The target is amidophosphoribosyltransferase from Deinococcus.

Target sequence: MFPQTCPGCHRPLKDHQAVCPECTPKTAHLTSESVLRDTSEPHLVYLGPAEGKLRRMVHALKYHHNHKIAQSVAPALSRSIPQSWKLDVICPVPLHPRRERERGYNQSRLLGEAIGARLGVSTRDLLKRVVYTHQQARLRQQERNHNMNGVFALNASVQNLNVLLVDDVLSTGATLNASAQILQQGGANAVYFLVIAR

Starting nanobody, numbered sequentially rather than by an antibody scheme: QVQLQESGGGLVQPGGSLRLSCSASGSSISNYALGWYRQALGKQRELVANIYGERFILYIDSVKGRFTISRDNAKNMVYLQMNSLKPEDTAVYFCNAKVESEDDPDLVYDYWGQGTQVTVSS

Computed backbone of the complex, before any changes:
């Protein structure tokens, strides 16, 4: 049995801790300034920049089966979600089915569930990754210009829903923008965003 | 794959200006997040500015109001206009391009130029 260490600082953890108190986030941000929207309306909740301890914590959530990190970050994130958003559902950004089988979980779903438990809002897979045939995938790869067209599709009705779209990191915005576009085209009333880091 | 080449560095007096250019080849930069980083002697490389999509721009506090990042997707170029230069801006400046993999959401491709030296003499 190996000693457990904090994913943020690598110091030894005490009993039942997933993240040490020093690395446990205490505050989150609500912002109207991101690549995701061209508007002055607040639309994104996040903890901080994708560097240092947060970067290491996200990495541990993705790759080290440290599912309890989602529980550790959810309190600060949840407190910054406005009641005025009147959320109907939380939607995680989907992993490719192949990746989810290999990893055994979707880190964005774990995060969405931790948030939803605190808000009393269900987490549902409203989106799916489009699965192409081998020949289709080869053609897309050969002609790829790094756009996200055709990557996501609806997996359920979203008509008139207020959706919180959840991912672990906002990097270029491409994934979240493509996901939000599918929900909006499907008739969602509003799409808001939450990530751990940006 | 994209290949990046910086130009426009040099020696300048405090208060002066320089315009850095970064020429991209091998792929269109239209879907990339683009940035400038710098590395002073003996220091870690640090962010200077990022531009996401057409308009969303972030600067570190020490350069706000003095530096302007821009992109020209038609020419496959990214620029950094540097005004009111200070000795502490002395560094090698690197162009950076990032793009998310559509096949693996955990993979961000990260490309760097060779760097261009900026020296602000006292």
């Amino acid at each position: 049995m190996f000693p457990q260490t904090c994913p943020g600082c690598h110091r030894p953890l005490k009993d039942h801790q997933a993240v040490c108190p020093e690395c446990t986030p205490k505050t989150a941000h609500l912002t109207s300034e991101s690549v995701l929207r061209d508007t002055s309306e607040p639309h994104l909740v996040y903890l901080g920049p994708a560097e240092g301890k947060l970067r290491r914590m996200v990495h541990a959530l993705k790759y080290h089966h440290n599912h309890k990190i989602a529980q550790s970050v959810a309190p600060a994130l949840s407190r910054s979600i406005p009641q005025s958003w009147k959320l109907d559902v939380i939607c995680p950004v989907p992993l490719h089915p192949r990746r989810e089988r290999e990893r055994g979980y979707n880190q964005s779903r774990l995060l969405g569930e931790a948030i939803g438990a605190r808000l009393g809002v269900s987490t549902r897979d409203l989106l799916k990754r489009v699965v192409y045939t081998h020949q289709q995938a080869r053609l897309r790869q050969q002609e790829r210009n790094h756009n996200m067209n055709g990557v996501f599709a609806l997996n359920a009705s979203v008509q008139n829903l207020n959706v919180l779209l959840v991912d672990d990191v906002l990097s270029t915005g491409a994934t979240l923008n493509a996901s939000a576009q599918i929900l909006q085209q499907g008739g969602a009333n509003a799409v808001y965003f939450l990530v751990i880091a940006r | 794959q994209v290949q990046l080449q910086e130009s426009g560095g040099g020696l300048v007096q405090p208060g002066g200006s320089l315009r850095l250019s970064c020429s991209a080849s091998g792929s269109s930069i239209s879907n990339y997040a683009l940035g400038w980083y710098r590395q002073a002697l003996g220091k870690q490389r640090e962010l200077v500015a990022n531009i996401y999509g057409e308009r969303f721009i972030l600067y570190i506090d020490s350069v706000k109001g003095r530096f302007t990042i821009s992109r020209d997707n038609a020419k496959n170029m990214v620029y950094l206009q540097m005004n009111s230069l200070k000795p502490e801006d002395t560094a090698v400046y690197f162009c950076n391009a990032k793009v998310e993999s559509e096949d693996d959401p955990d993979l961000v491709y990260d490309y760097w130029g060779q760097g261009t030296q900026v020296t602000v003499s006292s």

Nothing here has been measured; every structure and outcome is a computed prediction.

## Variant 1: Asn31Gln

The binder's Asn31, in CDR1, hydrogen-bonds to the backbone of target Asn145 and rests against His146 and Asn147. With glutamine in its place, the nanobody is predicted to bind far worse, and the model cannot place it with confidence. Glutamine keeps the amide but adds a methylene group, which may be too much length for a residue lying so close to the target backbone.

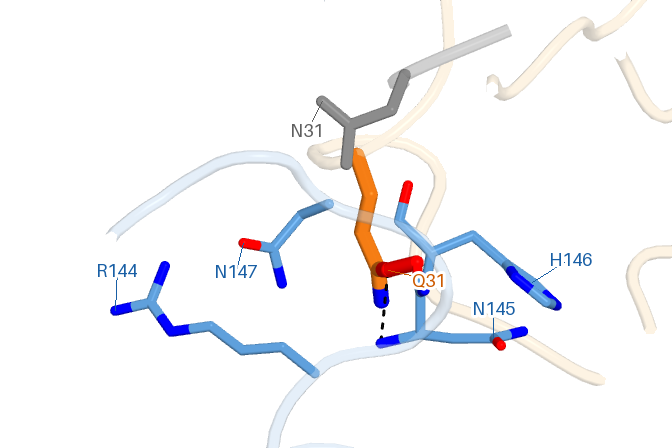
Asn31Gln beside target Asn145, His146 and Asn147, with the old side chain in gray, the new one in orange and target residues in blue. Here and below, any dashes link polar atoms that lie close in one sampled model; the description keeps to bonds found in a majority of the models.

## Variant 2: Glu100Asp

In CDR3, Glu100 hydrogen-bonds to target Ser171, Thr172 and Thr175, and to the backbone of Thr172, Gly173 and Thr175. Shortening it to aspartate makes the modelled interaction far weaker, and no reliable complex emerges. The shorter side chain perhaps holds its charge in the interface without reaching the groups that would satisfy it.

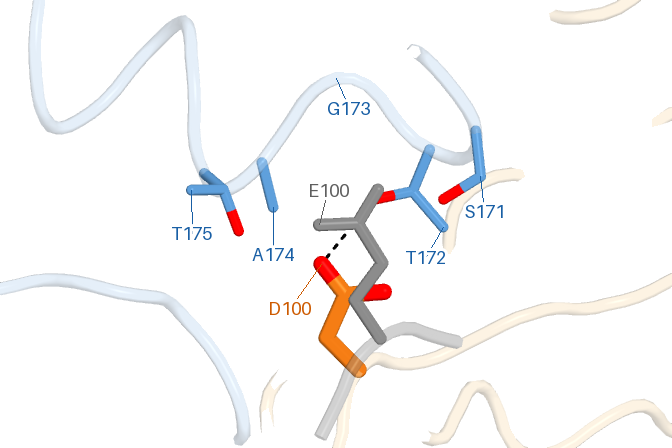
Glu100Asp and the target loop from Ser171 to Thr175.

## Variant 3: Asp104Tyr

Asp104, also in CDR3, forms a salt bridge with target Arg99. The tyrosine variant is a much poorer predicted binder, with no dependable binding position. Tyrosine removes the negative charge and adds a bulky ring, and either change could be responsible.

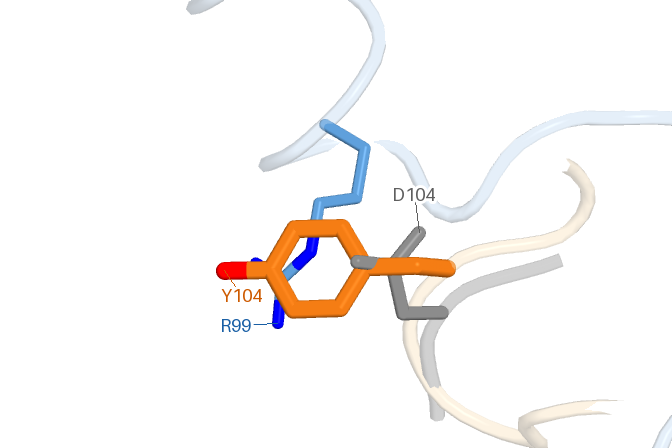
Asp104Tyr near target Arg99.

## Variant 4: Val99Pro + Val108Gly

Both substitutions fall in CDR3, where Val99 lies against target His146 and Val108 only grazes Ser171. The pair underperforms badly in silico, leaving the nanobody's placement uncertain. Proline restricts the backbone and glycine loosens it, so a change in loop shape is plausible, although the two effects cannot be separated.

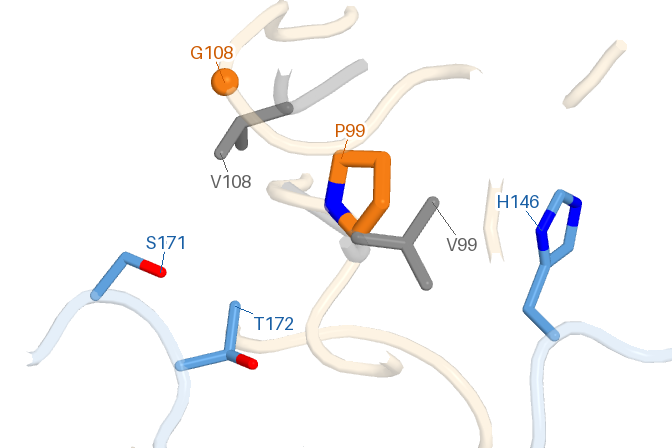
Val99Pro + Val108Gly, laid onto the earlier design's pose, with target His146, Ser171 and Thr172.

## Variant 5: Tyr52Val

The CDR2 residue Tyr52 packs against target Val35 and Thr172. By the model, the valine variant is far less likely to bind, and it finds no convincing position on the target. Valine is hydrophobic but short, and probably cannot span these separate target loops as the ring does.

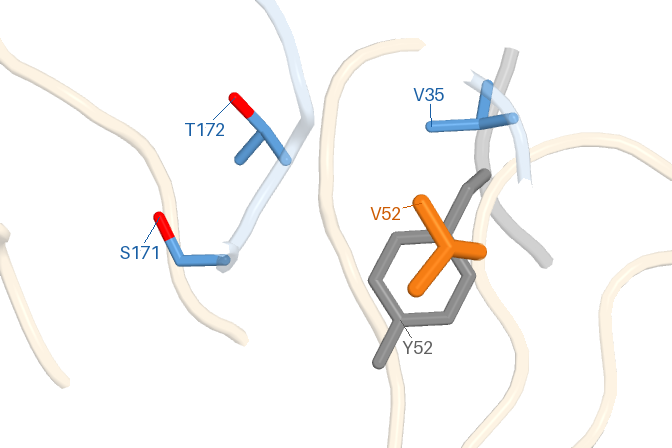
Tyr52Val with target Val35, Ser171 and Thr172.

## Variant 6: Tyr32Phe + Glu100Ser

Tyr32, in CDR1, both packs against and hydrogen-bonds to target His146, while Glu100 makes its network of bonds along the target's Ser171 to Thr175 loop. With both replaced, the modelled interaction gets stronger, and this becomes the best design so far.

Phe32 keeps the packing on His146 without the hydrogen bond, and Ser100 only brushes target Thr172 and Ala174. The nanobody also shifts. Its Tyr52 leaves target Val35, packs against Leu170 and Ser171, and makes a backbone hydrogen bond to Asn177. Binder Arg55 loses its salt bridge to target Asp38, and binder Phe56 loses contact with target Glu33.

The lost contacts do not explain the gain. One possibility is that a small, neutral serine avoids the cost of burying a charge, which would also fit the result with aspartate. Neither substitution is tested alone, however, so neither can take the credit.

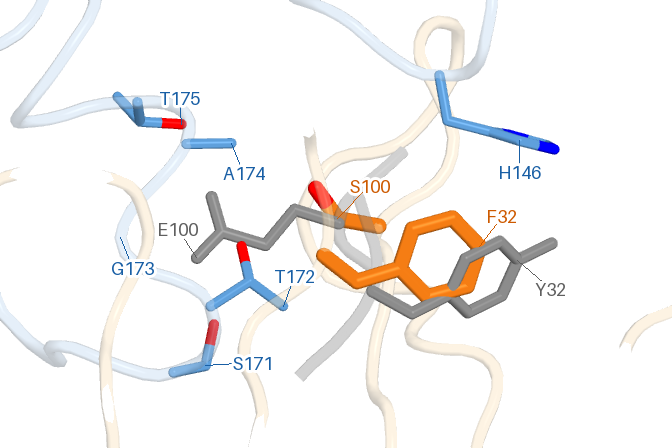
Tyr32Phe + Glu100Ser with target His146 and the loop from Ser171 to Thr175.

## Variant 7: Ala33Leu

Ala33, in CDR1, touches target Thr172 with its methyl group. The leucine variant outperforms the best design so far in silico and is carried forward.

Leu33 keeps that contact and also reaches target Val35. The nanobody shifts again, and its Tyr52 trades target Leu170, Ser171 and Thr172 for Val35, Ala174 and Asn177. The larger hydrophobic side chain likely fills space that alanine leaves empty.

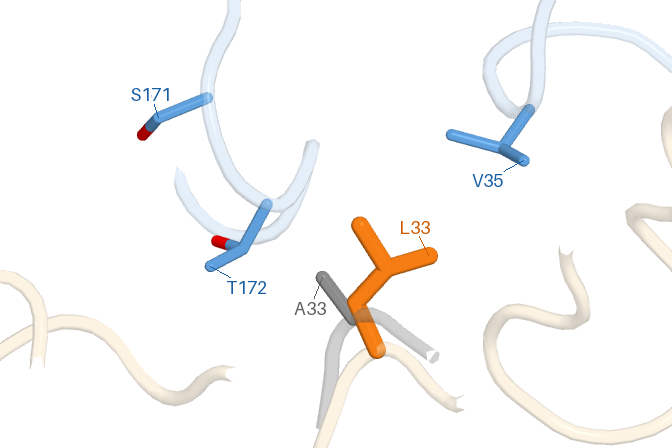
Ala33Leu with target Val35, Ser171 and Thr172.

## Variant 8: Leu58Lys + Val108Tyr

Leu58, in CDR2, rests on target Glu33 and Ser34, and Val108 makes only glancing contact with target Ser171 and Thr172. This combination is predicted to bind far worse, and the model settles on no trustworthy arrangement. Lysine might be expected to pair with Glu33, but any such benefit could be outweighed by lost leucine packing or by crowding from the tyrosine.

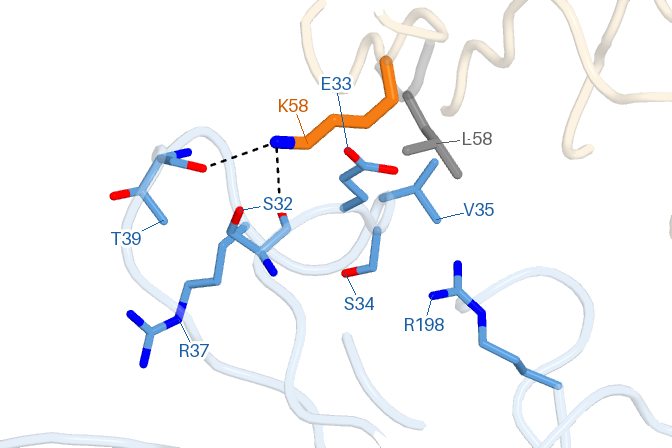
The Leu58Lys substitution with target Glu33, Ser34, Val35 and their neighbors.

## Variant 9: Asp106Gln

Asp106, in CDR3, forms salt bridges with target Lys62 and Arg103, packs against that lysine and hydrogen-bonds to Tyr63. It also sits near the like charge of target Asp168. With glutamine here, the modelled interaction gets much weaker.

Gln106 packs against target Lys62 and Val169 and hydrogen-bonds to Asp168, but the salt bridges and the bond to Tyr63 are gone. Relieving the repulsion apparently counts for less than pairing with the positive residues.

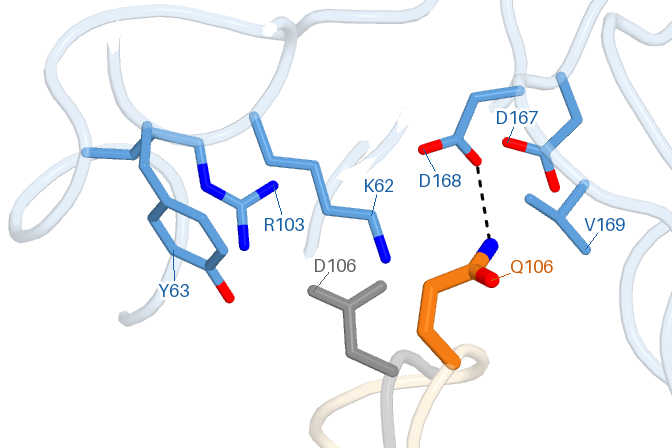
Asp106Gln among target Lys62, Tyr63, Arg103, Asp168 and Val169.

## Variant 10: Ser30Phe + Glu102Gln

Ser30, in CDR1, has no consistent contact with the target. Glu102, in CDR3, forms a salt bridge with target Arg140, packs against Val151 and uses its backbone to hydrogen-bond to Arg129. The variant is a poorer predicted binder than the best design so far.

Phe30 finds no lasting partner either. Gln102 keeps the backbone bond and adds a hydrogen bond to the backbone of target Asn147, but loses the salt bridge and the packing. Binder Asp106 also loses its bond to target Tyr63. The missing charge is a reasonable suspect, though Phe30 could act indirectly.

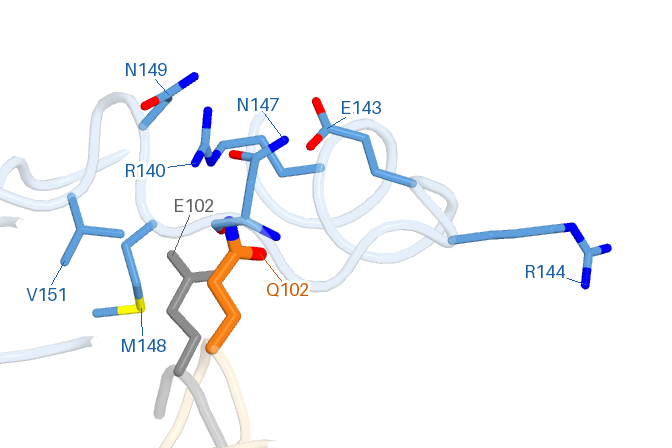
The Glu102Gln substitution with target Arg140, Asn147 and Val151 among the surrounding residues.

## Variant 11: Ser100Gly

In the best design so far, Ser100 hydrogen-bonds to target Thr172. Removing its side chain leaves the nanobody far less likely to bind, by the model, and without a well-defined position. Glycine has no hydroxyl and makes the backbone more flexible. Together with the aspartate result, this suggests that being small is not sufficient here.

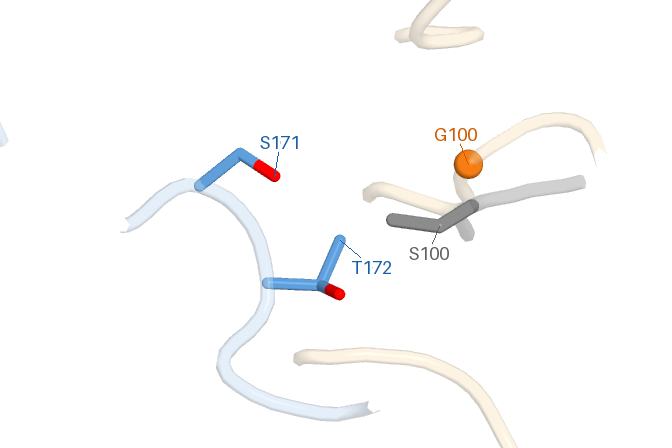
Ser100Gly, laid onto the earlier design's pose, beside target Ser171 and Thr172.

## Variant 12: Asp106Asn

Asparagine has nearly the same shape as Asp106, which binds target Lys62, Arg103 and Tyr63 in the model, but it carries no charge. The variant underperforms by a wide margin in silico.

Asn106 hydrogen-bonds to target Asp168 and gives up the former partners. Elsewhere, binder Pro105 and Val108 gain packing on target Thr175 and Thr172, respectively, while binder Leu58 loses target Ser34. Because size barely changes, this points more directly to charge than the glutamine variant does.

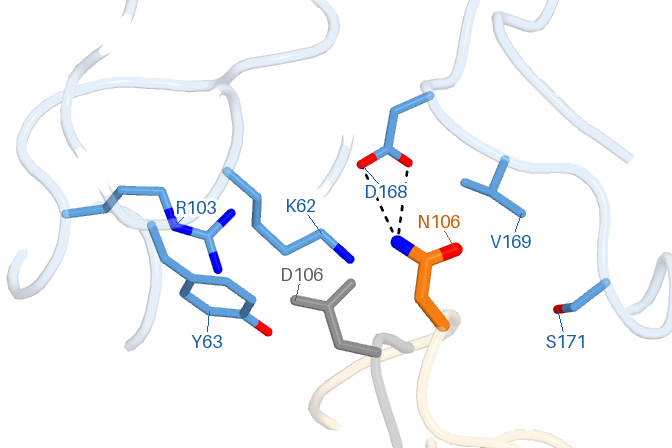
Asp106Asn with target Lys62, Tyr63, Arg103 and Asp168.

## Variant 13: Leu58Phe

This time Leu58, lying against target Glu33 and Ser34, is changed alone. Phenylalanine gives a far poorer predicted binder, which the model cannot dock with any certainty. Both residues are hydrophobic, so shape is the likelier issue: a broad, rigid ring may not fit where leucine does.

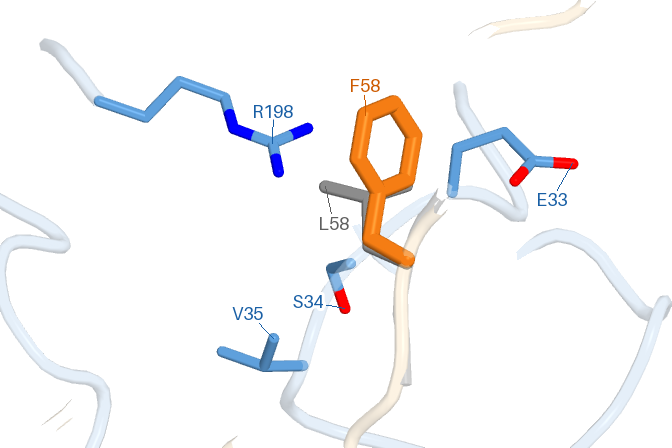
Leu58Phe, laid onto the earlier design's pose, with target Glu33, Ser34, Val35 and Arg198.

## Variant 14: Asp106Lys

Lysine reverses the charge of Asp106, the salt-bridge partner of target Lys62 and Arg103. The modelled interaction becomes far weaker, and no credible complex is found. The attraction to those residues probably turns into repulsion, for which nearby target Asp168 does not appear to compensate.

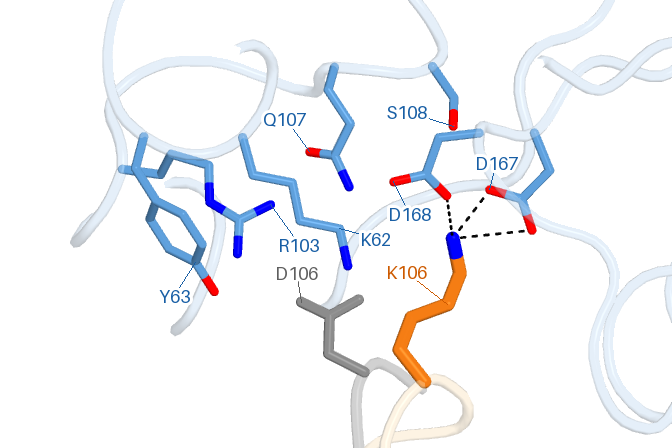
Asp106Lys with target Lys62, Tyr63, Arg103, Asp167 and Asp168.

## Variant 15: Asn31Ser

Asn31 still hydrogen-bonds to the backbone of target Asn145 and touches His146 and Asn147. With serine, predicted binding is about the same, so the best design so far keeps asparagine.

Ser31 makes all the same contacts. Set beside the glutamine result, this suggests that the position needs a short polar side chain, which does not have to be an amide.

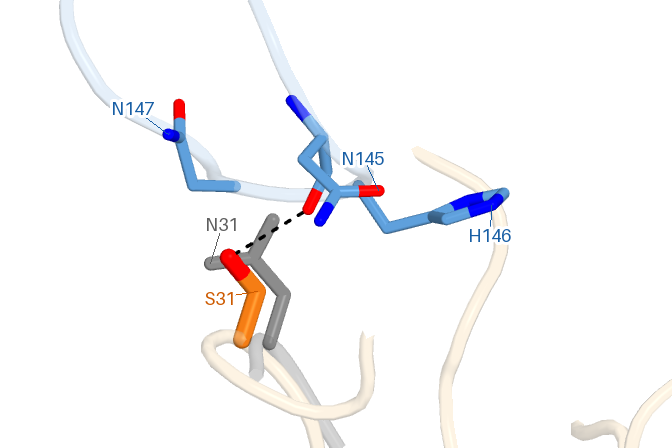
Asn31Ser beside target Asn145, His146 and Asn147.

## Variant 16: Arg55Lys + Asp106Ile

The binder's Arg55, in CDR2, now only just reaches target Asp38, while Asp106 holds target Lys62, Arg103 and Tyr63. The pair is predicted to bind much worse, and its placement is unresolved. Isoleucine can form neither salt bridges nor side-chain hydrogen bonds, which fits the other results at position 106. The effect of Lys55 remains unknown.

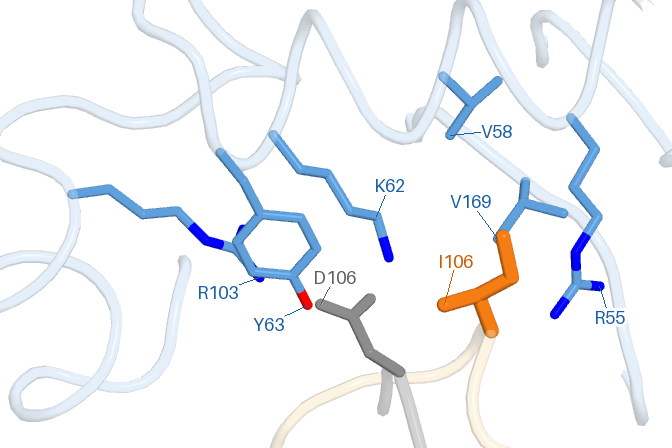
The Asp106Ile substitution with target Lys62, Tyr63, Arg103 and Val169.

## Variant 17: Val99Leu + Pro105Asp

Both of these CDR3 residues now make only light contact, Val99 with target Thr172 and Pro105 with target Arg129 and Thr175. By the model, the variant is more likely to bind, and it becomes the best design so far.

Leu99 packs against target His146. Asp105 forms a salt bridge with target Arg129, packs against Leu95 and His96, and hydrogen-bonds to the His96 backbone. Binder Asp106 gains a salt bridge with target Arg99, while binder Asn31 loses its contact with His146. Leucine's longer reach and an extra negative charge on this basic surface are both plausible benefits, but their shares cannot be separated.

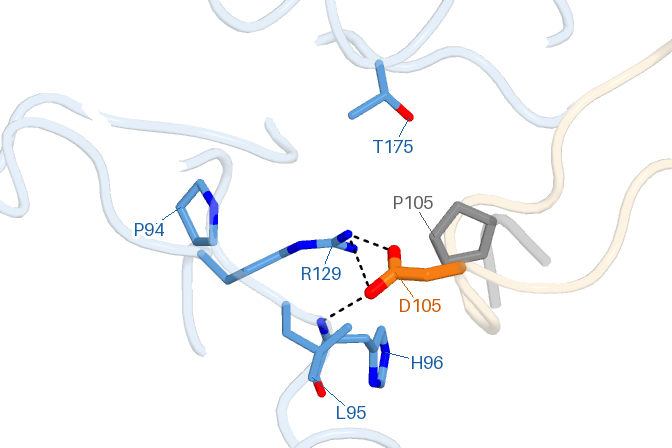
The Pro105Asp substitution with target Leu95, His96, Arg129 and Thr175.

## The resulting design

The overall best design is variant 17, which carries Tyr32Phe + Ala33Leu + Val99Leu + Glu100Ser + Pro105Asp. It is predicted to bind far better than the starting nanobody, and the model is confident of its interface.

Final sequence: QVQLQESGGGLVQPGGSLRLSCSASGSSISNFLLGWYRQALGKQRELVANIYGERFILYIDSVKGRFTISRDNAKNMVYLQMNSLKPEDTAVYFCNAKLSSEDDDDLVYDYWGQGTQVTVSS

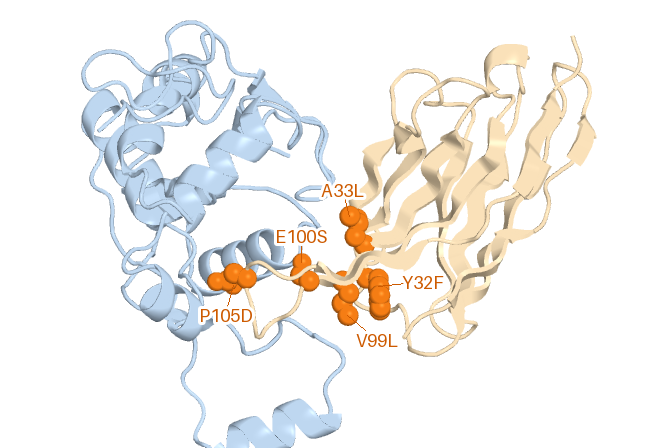
The whole final complex, with the target in pale blue, the binder in pale orange and the side chains that differ from the start as orange spheres.

## What this target wants from a binder

The predictions favor an acidic CDR3 facing the target's basic residues. In the final model, binder Glu102 pairs with target Arg140, Asp103 with Arg144, Asp104 with Arg99, Asp105 with Arg129, and Asp106 with Lys62, Arg99 and Arg103. The evidence is strongest at position 106, where even asparagine is a poor stand-in. Position 103 is untested, and positions 102 and 105 change only alongside another substitution.

They also favor well-fitted packing. Binder Leu33 and the Tyr52 ring cover the region around target Val35, Thr172 and Ala174, with Phe56 along target Val35 to Asp38, Leu58 on target Glu33 and Leu99 on target His146. Short, neutral polar side chains suit binder position 31, where asparagine or serine meets the target's Asn145 backbone, and position 100, where serine bonds to target Thr172.

The predictions argue against removing negative charge at binder position 104 or 106, lengthening 31 to glutamine, shrinking 52 to valine, enlarging 58 to phenylalanine, or placing aspartate or glycine at 100. Proline at 99, lysine at 58 and glycine or tyrosine at 108 also call for caution, although each is seen only in a pair.